# Shaping a nanobody against a VRR-NUC protein

A tryptophan, with its broad double ring, sits in a loop of our target, a VRR-NUC domain-containing protein from Burkholderiales. The binder is a nanobody, and each chain is numbered sequentially, without an antibody numbering scheme. All structures and binding effects here are computed; none is measured at the bench.

Target: MRDVEHAMQAAFVRWTSVCRIPEIELSHAVPNGGQRSKATAGRLKAEGVKPGVPDWQWPVARGGYIGLAIEFKSPGEGPTKEQRDRINALQMAGWLAVLCWDWEAASRVVKGYAGMIKLEFS

Starting binder: QVQLVESGGALVQPGGSLRLSCAASGFTIIRGDVRWYRQAPGKEREWVAGMLPLFDITSYEDSVKGRFTISRDDARNTVYLQMNSLKPEDTAVYYCNVWYRGEYWGQGTQVTVSS

The predicted pose of the binder on its target:
Amino acid sequence: MRDVEHAMQAAFVRWTSVCRIPEIELSHAVPNGGQRSKATAGRLKAEGVKPGVPDWQWPVARGGYIGLAIEFKSPGEGPTKEQRDRINALQMAGWLAVLCWDWEAASRVVKGYAGMIKLEFS
Amino acid sequence: QVQLVESGGALVQPGGSLRLSCAASGFTIIRGDVRWYRQAPGKEREWVAGMLPLFDITSYEDSVKGRFTISRDDARNTVYLQMNSLKPEDTAVYYCNVWYRGEYWGQGTQVTVSS
């Protein structure tokens, strides 16, 4: 993960810890970055780690979507091919999968998503 | 056919204004992650502004903040970049980029700011 993108995601995650949105604790990060040895990368691949998975996921259903996925990018950068392919696949599977330019934009996406109609369980 | 067509680029004097358009055909642009980029001669392409229309979210690169405004017209399936107080440093080819079930680029429109 690039230093700029790390700072964005870290600020966003700190915000999620205090935002008091119901069910936000069901969200999780996906560790896609950082330096890895060849041995570590090989072990993670064997364990099913895949390239291009969005940085952060909230697997709760709202407004006809089955989950929210956010990829953090600094301004001026687009997704890699692997990120594009994964985001497209998630969208086709019913996820709201988006890119965010800064952590405040991501927080507004989460608030908007959280305000959509919930699937009721009885 | 899926297409993005930019228009509105022109030669203008410093301090002038232009509005760029990005018209989409073959899909609904409003559901996309919409961005404007620019590329000056001999430089790398840089992001200028972005919009997530579904959430009415906009963002801007620092050097254009307060001068440029991204907006949309849902009926025309079009996104706009209103550029005010133009400077010679804004001279570039401006590109529309949309992400929605694939990534799409327009051909670019030339903006030239000089006396």
């Amino acid at each position: 993960m690039r230093d700029v993108e790390h700072a964005m995601q870290a600020a966003f995650v700190r915000w999620t810890s205090v935002c008091r949105i119901p069910e936000i604790e069901l969200s999780h990060a996906v560790p896609n970055g950082g330096q890895r040895s060849k041995a570590t990368a090989g072990r993670l691949k064997a364990e099913g780690v895949k390239p291009g998975v969005p940085d952060w996921q909230w697997p709760v259903a709202r407004g006809g979507y089955i989950g929210l996925a956010i990829e953090f990018k600094s301004p001026g950068e687009g997704p890699t091919k692997e990120q594009r392919d994964r985001i497209n696949a998630l969208q086709m599977a019913g996820w709201l999968a988006v890119l965010c330019w800064d952590w405040e934009a991501a927080s507004r996406v989460v608030k908007g998503y959280a305000g959509m109609i919930k699937l009721e369980f009885s | 056919q899926v297409q993005l067509v930019e228009s509105g680029g022109a030669l203008v004097q410093p301090g002038g204004s232009l509005r760029l358009s990005c018209a989409a055909s073959g899909f609904t642009i409003i559901r996309g992650d919409v961005r404007w980029y620019r590329q000056a001669p001999g430089k790398e392409r840089e992001w200028v502004a972005g919009m997530l229309p579904l959430f009415d979210i906009t963002s801007y690169e620092d050097s254009v903040k307060g001068r440029f405004t991204i907006s949309r017209d849902d009926a025309r399936n079009t996104v706009y970049l209103q550029m005010n107080s133009l400077k010679p440093e804004d001279t570039a080819v401006y590109y529309c980029n949309v992400w929605y079930r694939g990534e799409y680029w327009g051909q670019g429109t030339q903006v030239t700011v000089s006396s």

The starting binder is the current lead until a variant beats it. It has no reliable modelled position on the target, so its contacts are unknown.

## Step 1

Glutamate goes in place of the binder's Arg35 (CDR1), and histidine in place of Phe55 (CDR2). Does this variant gain or lose affinity?

Prediction: It loses affinity. Its placement is also uncertain, and the charge reversal cannot be judged apart from the more polar ring.

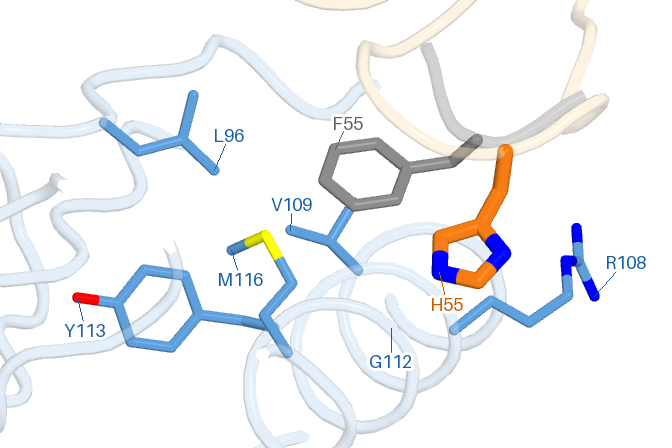
Histidine replacing Phe55, with target Leu96, Val109 and Tyr113; in close-ups, old side chains are gray, new ones orange and target residues blue. Dashes in these pictures mark polar contacts in a single prediction; the text goes by what most predictions agree on, which may be fewer bonds.

## Step 2

Should we expect serine in place of the binder's Asp33 (CDR1), with asparagine in place of Phe55, to boost binding?

Prediction: No, expect a decline. Without dependable contacts, neither change can be singled out.

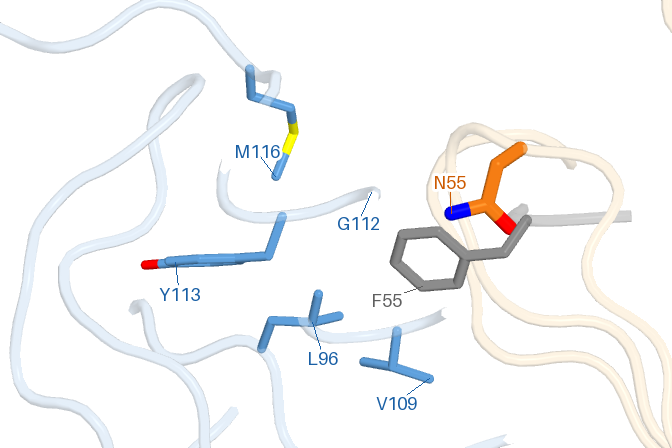
Asparagine replacing Phe55, with target Leu96, Val109 and Tyr113.

## Step 3

Does isoleucine in place of the binder's Leu54 (CDR2), with glutamate in place of Gly102 (CDR3), strengthen binding?

Prediction: Yes, it strengthens binding, and both changes enter the current lead. The binder now has a credible placement, with Ile54 against target Leu96, a natural hydrophobic pairing. Its Glu102 makes no lasting contact, but the credit belongs to the pair.

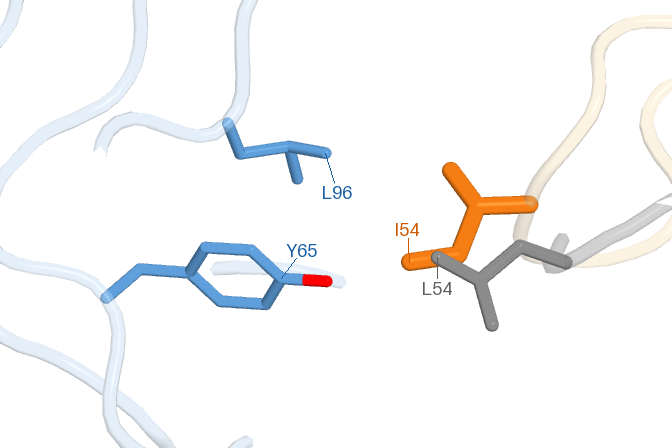
Isoleucine replacing Leu54, with target Tyr65 and Leu96.

## Step 4

The binder's Leu52 (CDR2) grazes target Leu99, Cys100 and Val109. What is the effect of phenylalanine in its place?

Prediction: Negative, and strongly so. The placement becomes unreliable, perhaps because a rigid ring does not fit here.

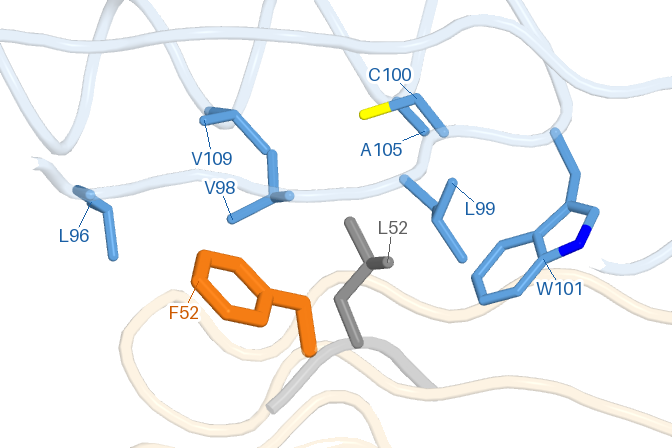
Phenylalanine replacing Leu52, with target Leu99, Cys100 and Val109.

## Step 5

The binder's Ser59 (CDR2) brushes target Asp102. Does phenylalanine in its place gain or lose affinity?

Prediction: It loses affinity. No trustworthy complex emerges; a large nonpolar ring may be a poor neighbour for the carboxylate.

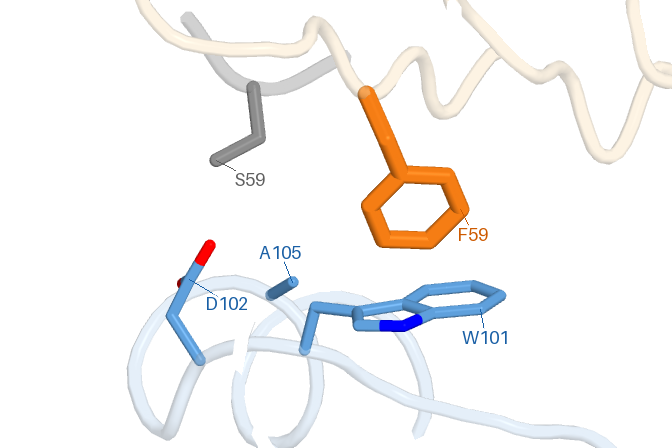
Phenylalanine replacing Ser59, with target Trp101, Asp102 and Ala105.

## Step 6

Should we expect threonine in place of that same Ser59, beside target Asp102, to boost binding?

Prediction: No, expect little change, so serine stays. Thr59 lightly touches target Trp101, Asp102 and Ala105, while the binder's framework Trp47 stops packing against Trp101. A small hydroxyl-bearing side chain seems to be tolerated.

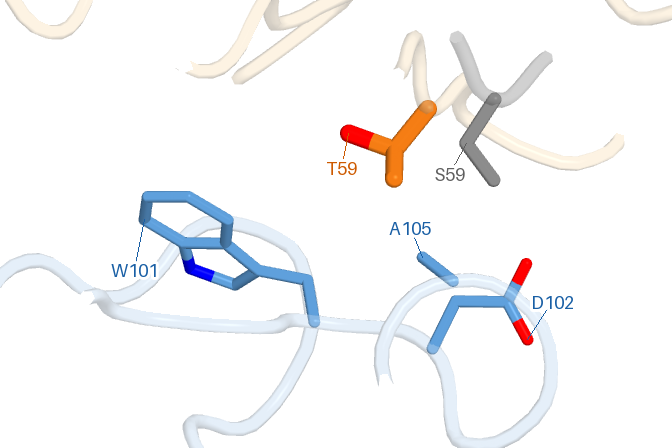
Threonine replacing Ser59, with target Trp101, Asp102 and Ala105.

## Step 7

The binder's Ile57 (CDR2) rests on Ala105, Arg108 and Val109 of a target helix. Does valine in its place strengthen binding?

Prediction: Yes, it does, and valine joins the current lead. Val57 keeps Ala105 and Arg108 but lets go of Val109. Contacts alone do not explain the gain; a shorter side chain may seat more easily.

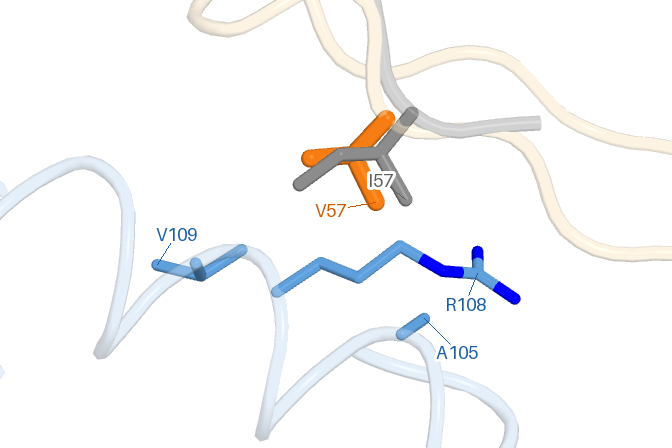
Valine replacing Ile57, with target Ala105, Arg108 and Val109.

## Step 8

The binder's Asp33 just reaches target Leu99 and Trp101. What is the effect of tryptophan in its place?

Prediction: Negative. The binder's position becomes doubtful. Despite the hydrophobic neighbours, there may be too little room for an indole.

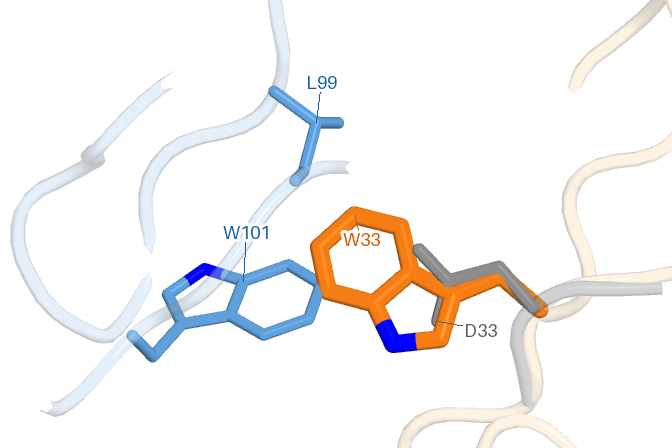
Tryptophan replacing Asp33, laid onto the earlier design's pose, with target Leu99 and Trp101.

## Step 9

The binder's Phe55 lies against target Leu96, Val109, Gly112, Tyr113 and Met116. Does methionine in its place gain or lose affinity?

Prediction: It loses a great deal, and no longer settles convincingly. A flexible chain probably cannot cover this hydrophobic patch as a flat ring does.

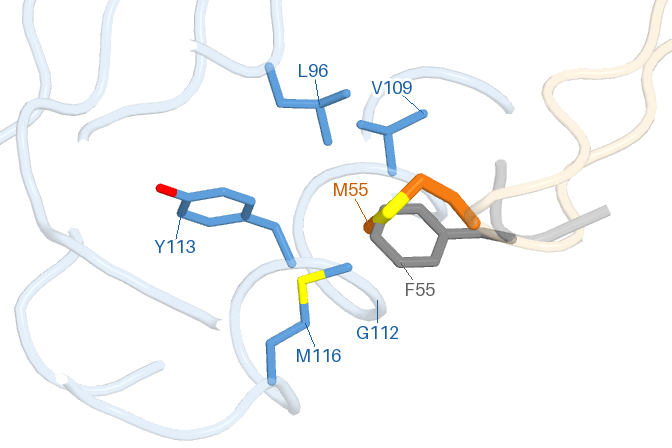
Methionine replacing Phe55, with target Leu96, Val109, Gly112, Tyr113 and Met116.

## Step 10

In the current lead, Leu52 leans on target Trp101. Should we expect methionine in its place to boost binding?

Prediction: No, expect a decline. Met52 meets target Val98 and Val109 instead, and the binder's Glu103 gains a salt bridge to target Arg84. These contacts leave the loss unexplained, though leucine's compact, branched shape may fit better.

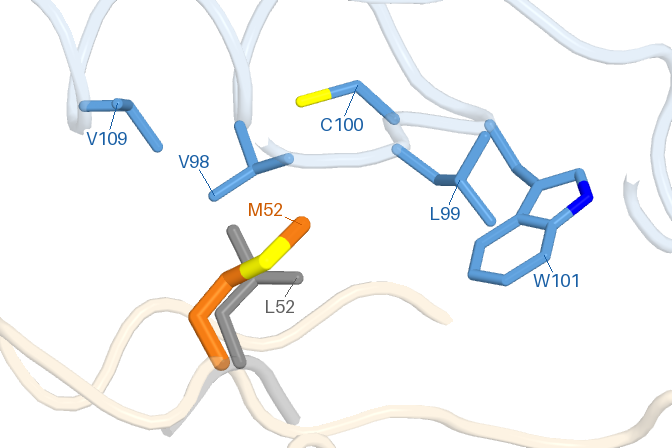
Methionine replacing Leu52, with target Val98, Trp101 and Val109.

## Step 11

The binder's Arg35 lies against target Trp101. Does glycine in its place strengthen binding?

Prediction: No, binding stays about the same, and arginine is kept. Gly35 holds no stable contact, and the binder shifts. Its Asp33 gains target Val98 and its Leu52 gains Val98 and Val109, while its Trp47 leaves target Pro75 and its Ile54 leaves Leu96. Gains and losses may cancel.

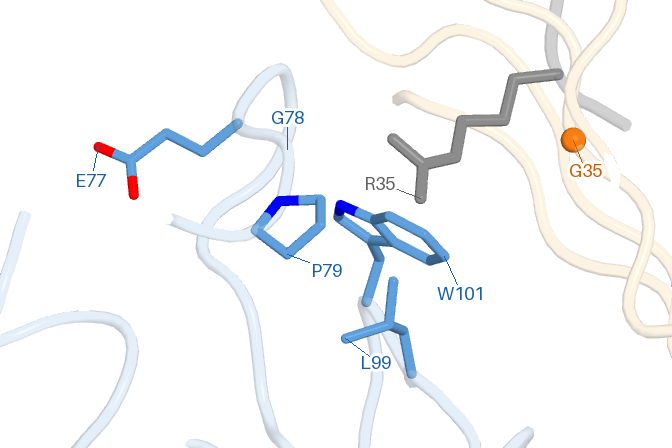
Glycine replacing Arg35, with target Pro79, Leu99 and Trp101.

## Step 12

The binder's Phe55 covers the patch around target Tyr113, and Val57 touches target Ala105 and Arg108. What is the effect of tryptophan in place of Phe55, with leucine in place of Val57?

Prediction: Strongly negative, with no dependable placement. Both side chains grow, so crowding is plausible, but either could be responsible.

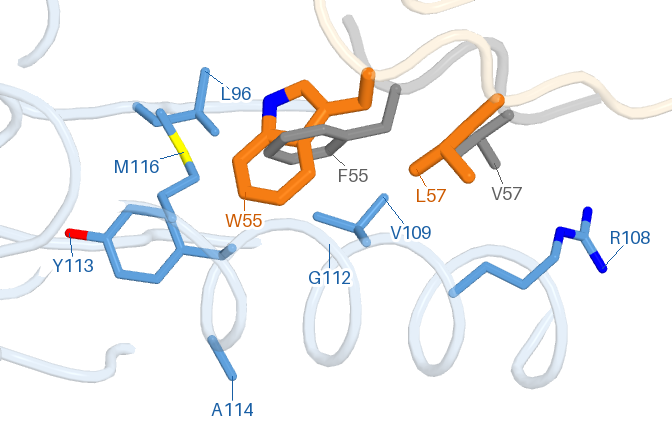
Tryptophan replacing Phe55 and leucine replacing Val57, with target Arg108, Val109 and Tyr113.

## Step 13

The binder's Asp33 skims target Leu99 and Trp101, and Phe55 occupies its hydrophobic patch. With valine in place of Asp33 and leucine in place of Phe55, is affinity gained or lost?

Prediction: Much is lost, and the placement is unclear. A carboxylate and an aromatic ring disappear together, so this step cannot divide the blame.

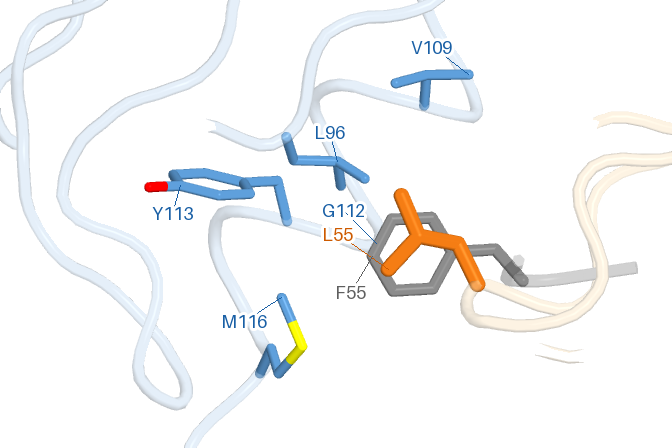
Leucine replacing Phe55, with target Leu96, Val109 and Tyr113.

## Step 14

Should we expect arginine in place of the binder's Phe55, amid target Leu96, Val109 and Met116, to boost binding?

Prediction: No, expect a steep decline. The complex is poorly defined. Burying a charge among nonpolar side chains is probably costly.

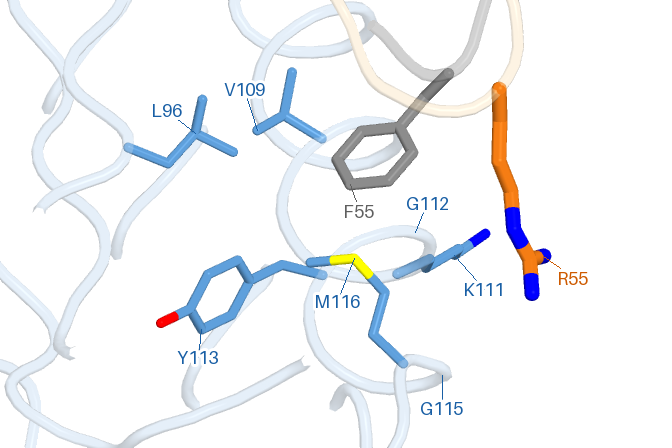
Arginine replacing Phe55, with target Leu96, Val109, Tyr113 and Met116.

## Step 15

Does leucine in place of the binder's Phe55, alone on that same patch, strengthen binding?

Prediction: No, binding gets weaker and the placement uncertain. Hydrophobicity alone seems insufficient. The loss is smaller than in step 13, suggesting that Val33 added its own cost there.

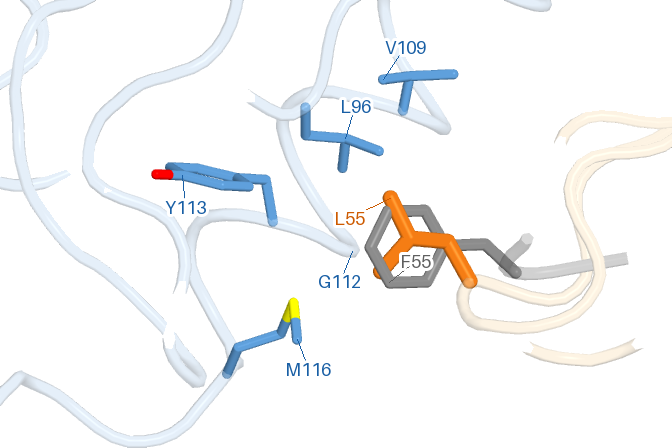
Leucine replacing Phe55, with target Leu96, Val109, Gly112, Tyr113 and Met116.

## Step 16

The binder's Trp99 (CDR3) presses on target Arg84 and Ile87. What is the effect of serine in its place?

Prediction: Strongly positive, and this becomes the current lead. Ser99 hydrogen-bonds to target Gln91, and the binder shifts. Its Asp33 gains packing on target Val98 and a hydrogen bond to the Leu99 backbone, and its Arg35 meets that leucine too. Its Trp47 releases target Pro75, and its Ile54 releases Leu96. The bulky indole may have blocked a better seating.

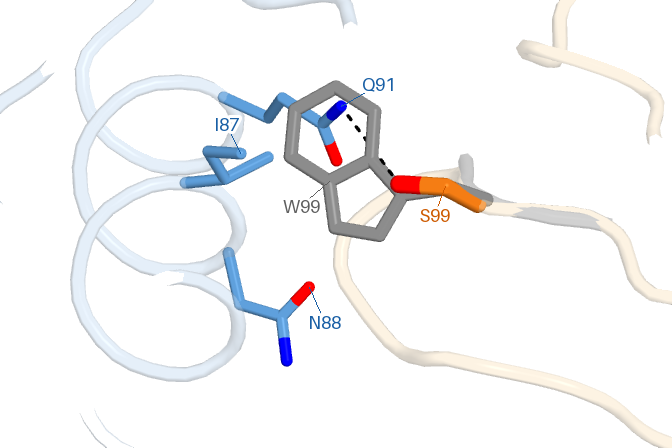
Serine replacing Trp99, with the old binder laid onto the new pose and target Ile87, Asn88 and Gln91.

## Step 17

The binder's Val57 now touches target Ala105, Arg108 and Val109. Does phenylalanine in its place gain or lose affinity?

Prediction: It loses heavily, and cannot be placed with assurance. Together with valine's advantage over isoleucine, this suggests little room beside the helix.

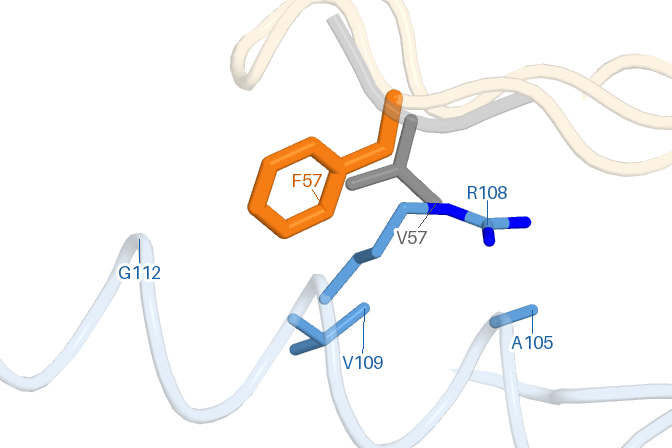
Phenylalanine replacing Val57, with target Ala105, Arg108, Val109 and Gly112.

## What this target wants from a binder

The best design comes from step 16 and carries Ile54, Val57, Ser99 and Glu102. Its interface is modelled with confidence, and its predicted binding is far better than the starting binder's.

Final binder: QVQLVESGGALVQPGGSLRLSCAASGFTIIRGDVRWYRQAPGKEREWVAGMLPIFDVTSYEDSVKGRFTISRDDARNTVYLQMNSLKPEDTAVYYCNVSYREEYWGQGTQVTVSS

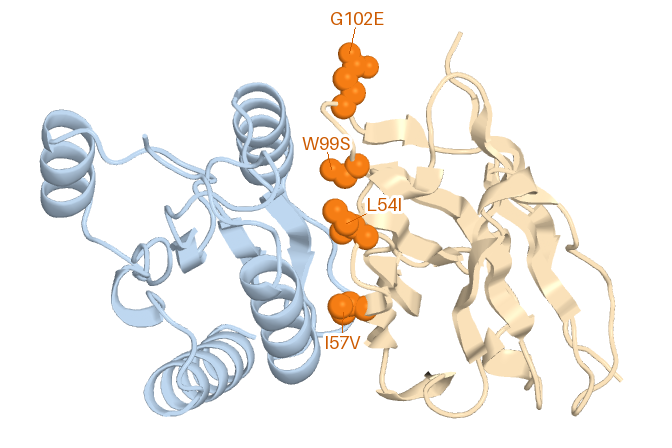
The whole final complex, target pale blue and binder pale orange, with side chains that differ from the start as orange spheres.

The predictions favor a hydrophobic CDR2 with closely matched shapes. They favor phenylalanine at binder position 55, over target Leu96, Val109, Gly112, Tyr113 and Met116; leucine at 52, against Val98 and Val109; and a small valine at 57, against the helix bearing Arg108. The binder's Ile54 ends up on target Tyr65.

Polar contacts flank this core. The predictions favor a small serine at binder position 99, bonded to target Gln91, and keeping Asp33, which bonds to the target's Leu99 backbone. Untested supporting contacts include the backbones of binder Thr58 and Arg101, bonded to target Arg108 and Gln91 respectively, and framework Trp47 against target Gly76 and Trp101.

Binder position 59 tolerates serine or threonine, and position 35 tolerates glycine, at least before the final shift. The predictions argue against replacing Phe55 and against bulky aromatics at binder positions 33, 52, 57, 59 and 99.